The binder in this design series covered a largely helical surface of a putative pre-16S rRNA nuclease from the Terrabacteria group: two neighbouring helices with exposed hydrophobic side chains, and an acidic loop leading into one of them. The binder was a nanobody of 116 residues, numbered here sequentially rather than by an antibody scheme. All structures and effects on binding were computed from predicted interfaces, not measured.

Target sequence: MRYLGLDLGTRTLGISLSDITKTIANTYKTIRFNEGDYLFLISQLKKIIEDEEIDKIVLGFPKNMNNTIGQRAEETILFKRMLEDACKIEVILQDERLTTVEANNYMINADMSRKKRKEKIDTLAANIILQTYLDKMKGR

Starting nanobody: QVQLQESGGGLVQAGGSLRLSCAASGNIFNIGAMGWYRQAPGKEREFVAGIISRLSTYADSVKGRFTISRDNAKNTVYLQMNSLKPEDTAVYYCAAPDLKTAELYWGQGTQVTVSS

A model of the two together, with the target as the first chain:
Amino acid sequence: MRYLGLDLGTRTLGISLSDITKTIANTYKTIRFNEGDYLFLISQLKKIIEDEEIDKIVLGFPKNMNNTIGQRAEETILFKRMLEDACKIEVILQDERLTTVEANNYMINADMSRKKRKEKIDTLAANIILQTYLDKMKGR
Amino acid sequence: QVQLQESGGGLVQAGGSLRLSCAASGNIFNIGAMGWYRQAPGKEREFVAGIISRLSTYADSVKGRFTISRDNAKNTVYLQMNSLKPEDTAVYYCAAPDLKTAELYWGQGTQVTVSS
């Protein structure tokens, strides 16, 4: 089974997918949606969860830089709860405040080439969110 | 197959209220989410409100004025619309996800007209 990474924007949902060994995150797709339309997003995600045999979701969590909870974070928590209820799947919040240096260091520690790291950094934020989580789990 | 039937539309003066209903029938065993969308003349269909389990979300333009709720015993979702404005004038559609295709089932729509 695989992990799914999510980056919830106001009008876009970035999606990444792990390999079966849960080592490397790859960009999967981006879904556009009308603001607040989580019903649509969840309908799309139910199919992906079934088709790709997802057993855990890693959702980016956009705290303010002063570690407070803003409107974006509250919306993300609501989305997490709706997704868990609708799809009966574990959703983990992953802090998005990691610096570019920290994100790059995590990818180096996953034994990724310089070119490969640049390509993933230049991809959707969902990939960085999932890869950061995967690297943390391996470092345990 | 799921069938959705909206009701409760009509003509109302600005500042007034309406309550829309959407009854679901057919193969509804796994309908866990339902929502309301609207389409004004010459505009694209837009999201209004959705309910998943007991949690709800709203378009910014209706927050604080509209409330979505669900009666599971009747397989019915409601949209309570308060403080109505002329820009709320639209055909309102009920929607629910298809569990297999990831597409939404749609009702036939109900007209809401808000006069100034």

At the start, the nanobody's CDR2 lay against the helix bearing target Met82, its CDR3 against the helix bearing target Leu39, and its framework against the loop around target Asp37. Each mutant was built on the best design so far, called the reference, and compared with it. All substitutions were in the nanobody.

The first mutant was Ser56→Asn/Pro97→Gly. Ser56 in CDR2 had grazed target Leu78 and Met82, while Pro97 in CDR3 had packed on target Leu39 and Ser43. Relative to the reference, the pair was predicted to bind far worse. No reliable binding pose emerged. Glycine removes both the packing surface and the rigidity of proline, a plausible cause, although Asn56 may have contributed.

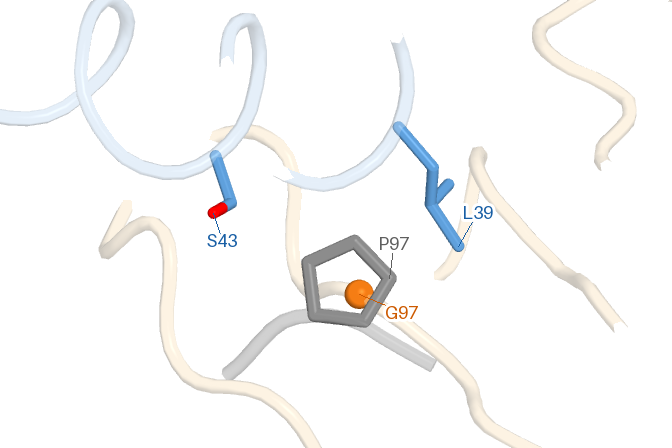
Pro97→Gly overlaid on the reference pose near target Leu39 and Ser43, with the old side chain gray, the new one orange and target residues blue. Each close-up shows one of several predicted models, with close polar atoms joined by dashes; a bond that most other predictions lack is treated as absent in the text.

Gly50→His changed a CDR2 residue with no consistent target contact. The model expected binding to fall steeply, and could not place the nanobody with confidence. A glycine without contacts may still matter by leaving room, and a histidine ring probably did not fit.

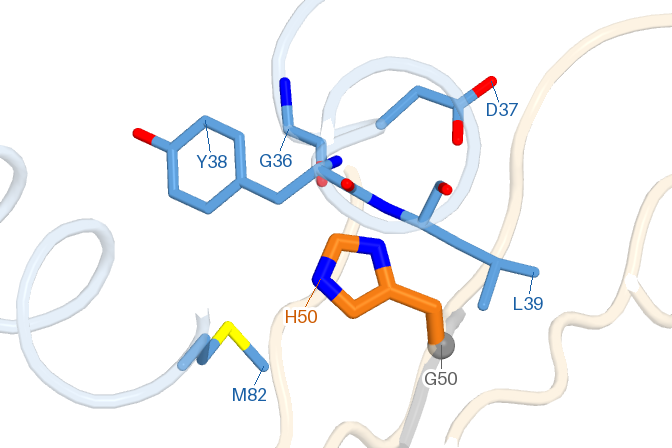
Gly50→His overlaid on the reference pose, with target Gly36, Asp37, Tyr38, Leu39 and Met82.

Next door, Ile51→Leu altered a residue that only brushed target Leu39. Carrying it, the nanobody was predicted to bind much like the reference, which was retained. Leu51 made no steady contact, and CDR3 traded contacts, with Ala102 leaving target Gln44 for Ser43 and Pro97 losing Ser43. Position 51 apparently contributed little directly.

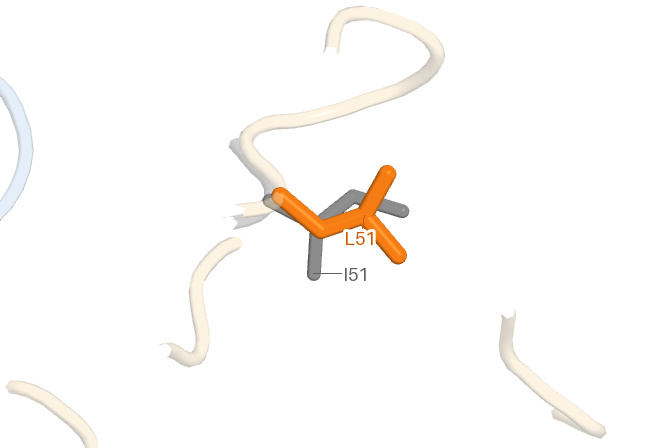
Ile51→Leu, with no target residue near enough to be drawn.

Ile52→Leu/Ala95→Asp involved two loops. Ile52 in CDR2 had packed against target Leu39, Ile42, Met82 and Ala86, and Ala95 in CDR3 had lightly touched Leu39. This mutant was predicted to bind far worse than the reference, and its pose was uncertain. Either altered branching in a hydrophobic cluster or a charge beside Leu39 could have been responsible.

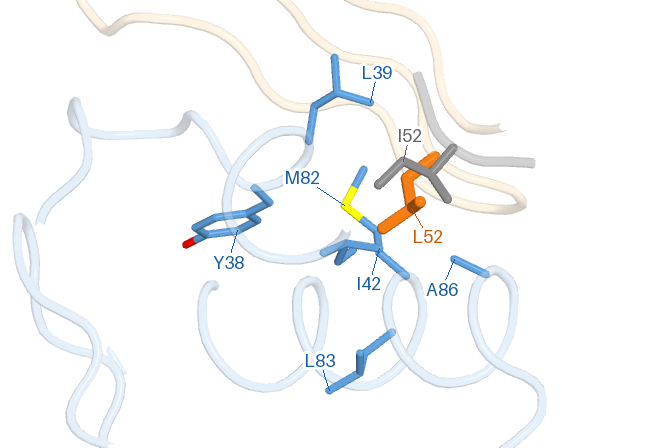
Ile52→Leu overlaid on the reference pose, among target Tyr38, Leu39, Ile42, Met82, Leu83 and Ala86.

Ser53→Trp/Ser56→Thr enlarged two CDR2 serines, the first resting on target Asp85 and the second skimming target Leu78 and Met82. Binding was expected to fall. Trp53 hardly reached Asp85, and Thr56 held no regular contact, so the added bulk seemingly found nothing to pack against.

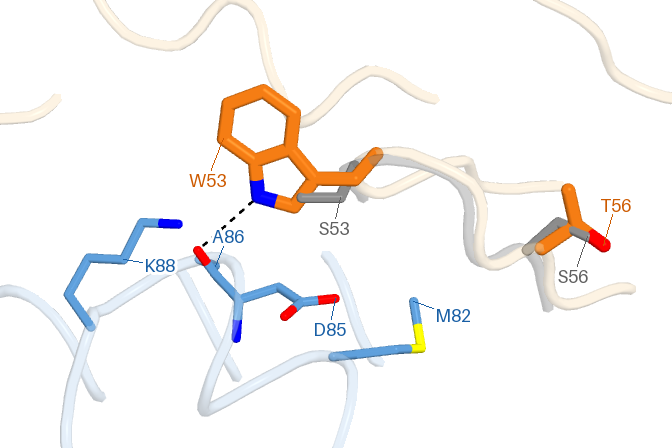
Ser53→Trp/Ser56→Thr, with target Met82, Asp85, Ala86 and Lys88.

Gly35→Glu added a side chain to a CDR1 position that just touched target Leu39. The result was a much weaker predicted binder, with no trustworthy pose. Glutamate would probably have been crowded against the leucine and repelled by nearby target Asp37.

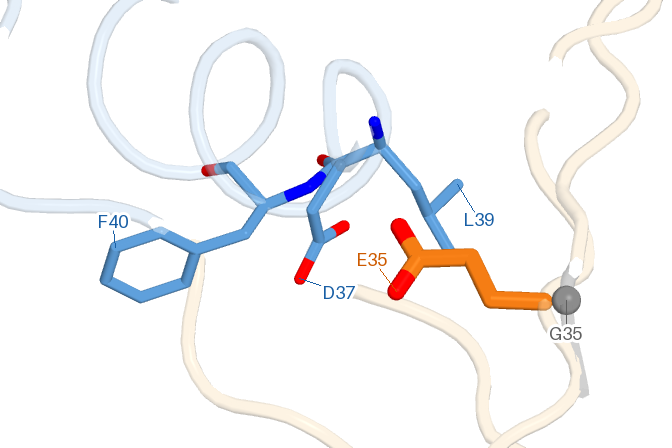
Gly35→Glu overlaid on the reference pose, with target Asp37, Leu39 and Phe40.

Leu55→Ile changed the shape of a CDR2 side chain packed on target Leu78, Arg81 and Met82. It was predicted to bind worse than the reference. Isoleucine kept all three partners, so the contacts alone did not explain the loss; leucine may simply have fitted more snugly.

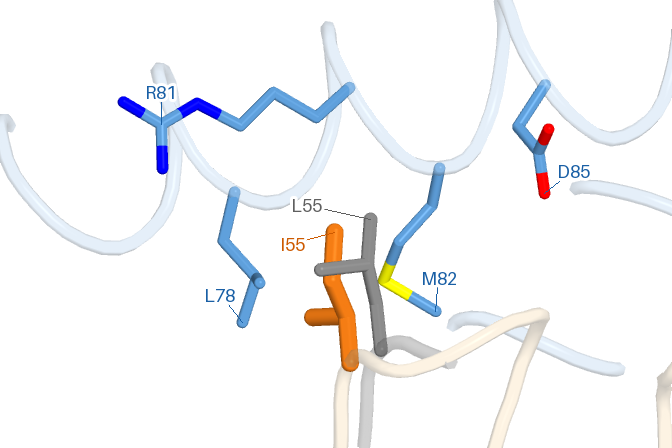
Leu55→Ile, against target Leu78, Arg81, Met82 and Asp85.

In Ala59→Trp/Ala102→Val, the first alanine, in CDR2, had lacked a steady partner. The second, in CDR3, had packed on target Gln44 and Lys47 and hydrogen-bonded to Gln44 through its backbone. The model expected binding to drop. Trp59 reached target Glu35, but Val102 kept only Lys47, and Pro97 lost target Ser43. Valine may have pushed CDR3 away, though its effect was not separated from the tryptophan's.

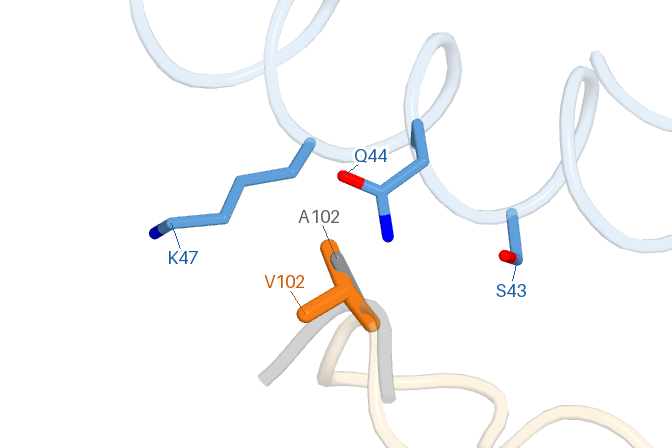
Ala102→Val, beside target Ser43, Gln44 and Lys47.

Thr57→Ser/Ala102→Gly removed a methyl group from each of two residues. Thr57 in CDR2 had hydrogen-bonded to the backbone of target Gly36 and packed on target Tyr38 and Met82, while Ala102 had lain against target Gln44 and Lys47. With both changes, the nanobody was predicted to be a stronger binder, and it became the reference. Ser57 kept the hydrogen bond and Tyr38. Gly102 only grazed target Ser43 and Lys46, but in CDR3 the Leu99 backbone gained a hydrogen bond to Lys46 and Leu104 packed on Ser43, while Ile52 lost target Ile42. Glycine may have let CDR3 settle differently, but neither substitution was tested alone.

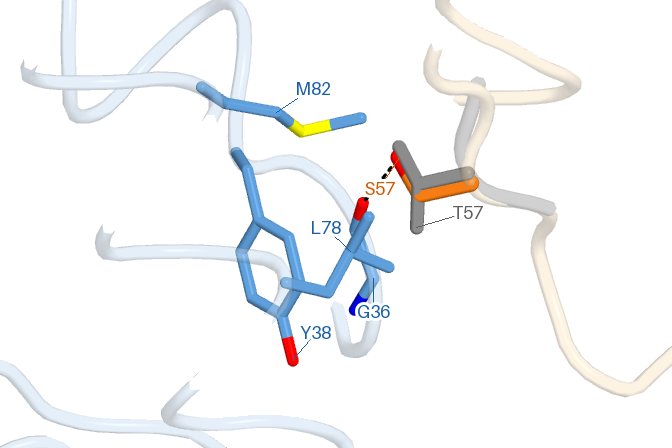
Thr57→Ser, with target Gly36, Tyr38, Leu78 and Met82.

Leu55→Arg put a charge on the residue lying against target Leu78, Arg81 and Met82. Relative to the new reference, predicted binding was far worse, and no dependable pose was found. A positive charge presumably suited neither the hydrophobic patch nor Arg81. Taken with the isoleucine mutant, this suggested that both shape and hydrophobicity mattered here.

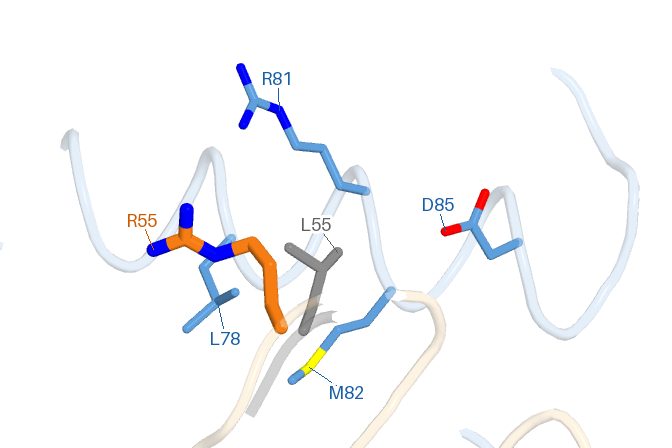
Leu55→Arg overlaid on the reference pose, with target Leu78, Arg81, Met82 and Asp85.

Gly102→Leu restored a side chain where glycine had brushed target Ser43 and Lys46. Binding was expected to fall. Leu102 packed on target Ser43 and Lys47, and Ile52 and Ser57 regained target Ile42 and Met82, respectively, but the Leu99 hydrogen bond and the Leu104 packing vanished. As with valine, bulk at 102 seemed to cost its CDR3 neighbours their contacts.

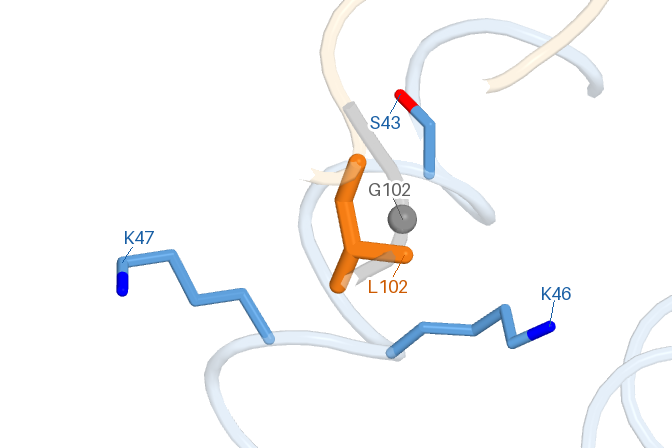
Gly102→Leu, beside target Ser43, Lys46 and Lys47.

Pro97→Gln replaced the CDR3 ring that sat on target Leu39 and Ser43. The mutant was predicted to be a far weaker binder. Gln97 made only glancing contact with target Leu39, Ile42, Ser43 and Lys46, and Leu104 lost Ser43, although Ala33 in CDR1 closed on Leu39. As the earlier glycine mutant had hinted, proline probably supplied both compact packing and a fixed loop shape.

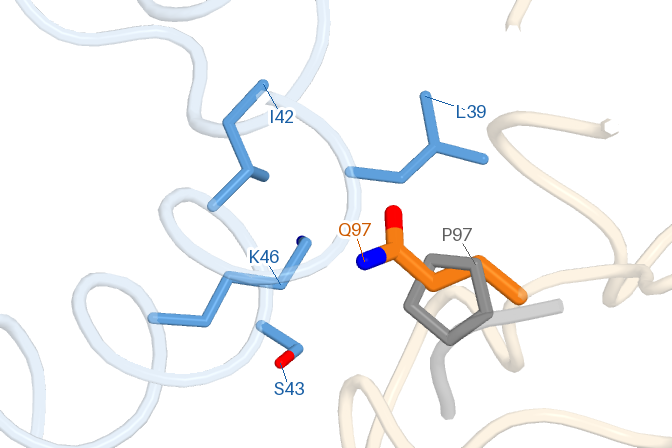
Pro97→Gln, with target Leu39, Ile42, Ser43 and Lys46.

Ile52→Leu/Leu55→Val changed two CDR2 residues that both packed on target Met82, with Leu55 also covering target Leu78 and Arg81. Its computed binding was far worse than that of the reference, and the model settled on no convincing pose. Valine is shorter than leucine and branches early like isoleucine, so it may have fitted poorly. Leu52 had now appeared in two heavy predicted losses, but never alone.

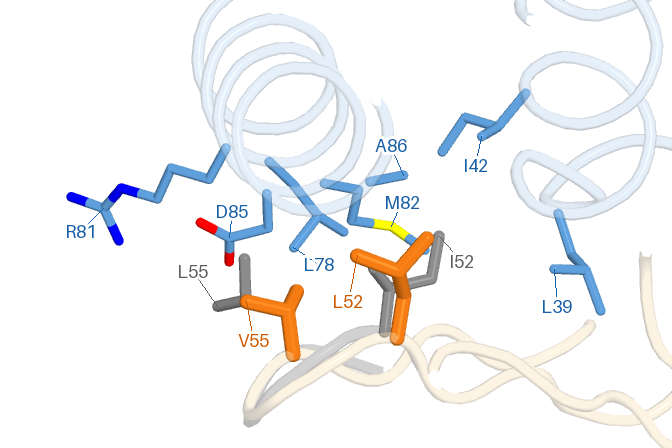
Ile52→Leu/Leu55→Val overlaid on the reference pose, with target Leu39, Ile42, Leu78, Arg81, Met82, Asp85 and Ala86.

Ala33→His/Lys100→Asn altered two light contacts, Ala33 in CDR1 with target Leu39, and Lys100 in CDR3 with target Lys46 and Glu50. The model expected binding to decline. His33 packed on target Leu39 and Ala86, Asn100 merely skimmed Glu50, and Leu104 lost target Ser43. A polar ring may have been a poor match for this hydrophobic spot, though the two effects were not separated.

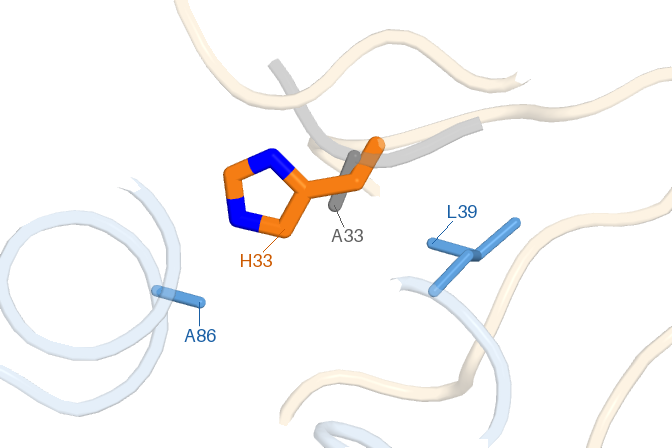
Ala33→His, against target Leu39 and Ala86.

Leu104→Phe enlarged a CDR3 side chain that had packed only on target Ser43. Carrying it, the nanobody was predicted to be a stronger binder, and this mutant became the reference. Phe104 kept Ser43 and reached target Leu39 and Phe40. Covering those hydrophobic side chains with an aromatic ring apparently outweighed the loss of the hydrogen bond from Leu99 to target Lys46.

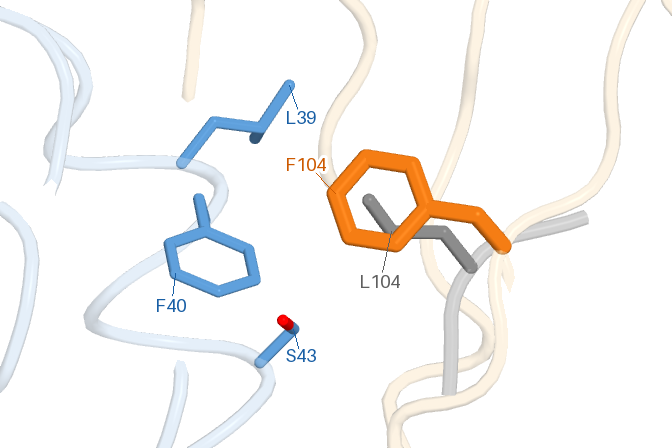
Leu104→Phe, against target Leu39, Phe40 and Ser43.

Ser57→Gly/Ala59→Tyr returned to CDR2. In this reference, Ser57 had hydrogen-bonded to target Gly36 and packed on target Tyr38 and Met82, and Ala59 had grazed target Glu35. The pair was predicted to bind worse than the reference. Gly57 lost the hydrogen bond and only brushed target Leu78 and Met82, while Tyr59 still hardly touched Glu35. The missing hydroxyl at 57 was a likely cause, though not isolated, and relief of the like-charge approach between nanobody Asp60 and Glu35 did not compensate.

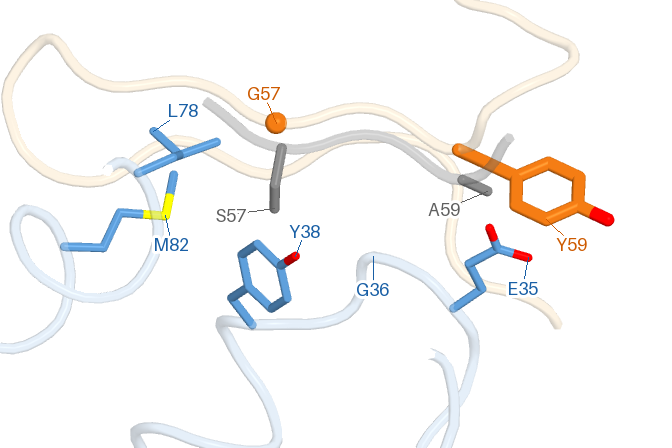
Ser57→Gly/Ala59→Tyr, with target Glu35, Gly36, Tyr38, Leu78 and Met82.

Lys100→Ala trimmed the CDR3 lysine that lightly touched target Lys46 and Glu50. Binding was expected to hold, and the reference stayed. Ala100 still grazed Glu50, and nanobody Glu103 formed a salt bridge with target Lys47. The lysine therefore seemed dispensable, which cast more suspicion on His33 in the earlier pair.

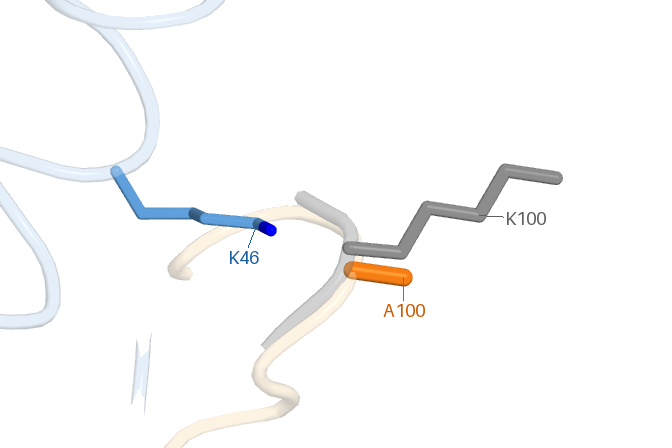
Lys100→Ala, near target Lys46.

The best design overall carried Thr57→Ser/Ala102→Gly/Leu104→Phe. It was predicted to bind far better than the starting nanobody, with a confidently modelled interface.

Final nanobody: QVQLQESGGGLVQAGGSLRLSCAASGNIFNIGAMGWYRQAPGKEREFVAGIISRLSSYADSVKGRFTISRDNAKNTVYLQMNSLKPEDTAVYYCAAPDLKTGEFYWGQGTQVTVSS

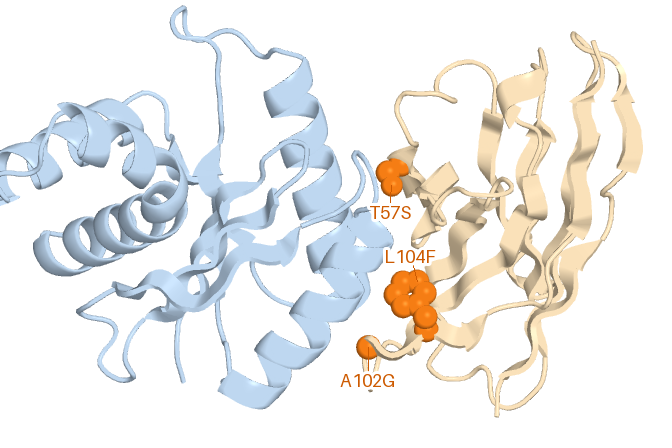
The whole final complex, with the target pale blue, the nanobody pale orange and side chains differing from the start as orange spheres.

The predictions favored a binder that covered two hydrophobic patches with well-fitted side chains. Around target Leu39 and Phe40, this meant nanobody Ala33, a rigid Pro97 and an aromatic Phe104. Around target Met82, it meant Leu55, with Ile52 bridging back to Leu39. At the target's loop, the favored designs kept a small hydroxyl side chain at nanobody position 57 for the Gly36 backbone, along with framework Tyr37 and Phe47 against target Asp37. Those framework residues were never varied, nor was Lys63, which formed a salt bridge with target Glu75 in the final model.

The predictions also favored leaving room, with glycine at nanobody positions 35, 50 and 102. They argued against charges or polar rings beside the hydrophobic patches and against reshaping Leu55 or Pro97, and large aromatics at 53 or 59 appeared only in weaker predicted binders. Positions 51 and 100 tolerated the single changes tried. Added bulk paid off in the models only where it reached exposed hydrophobic surface on the target.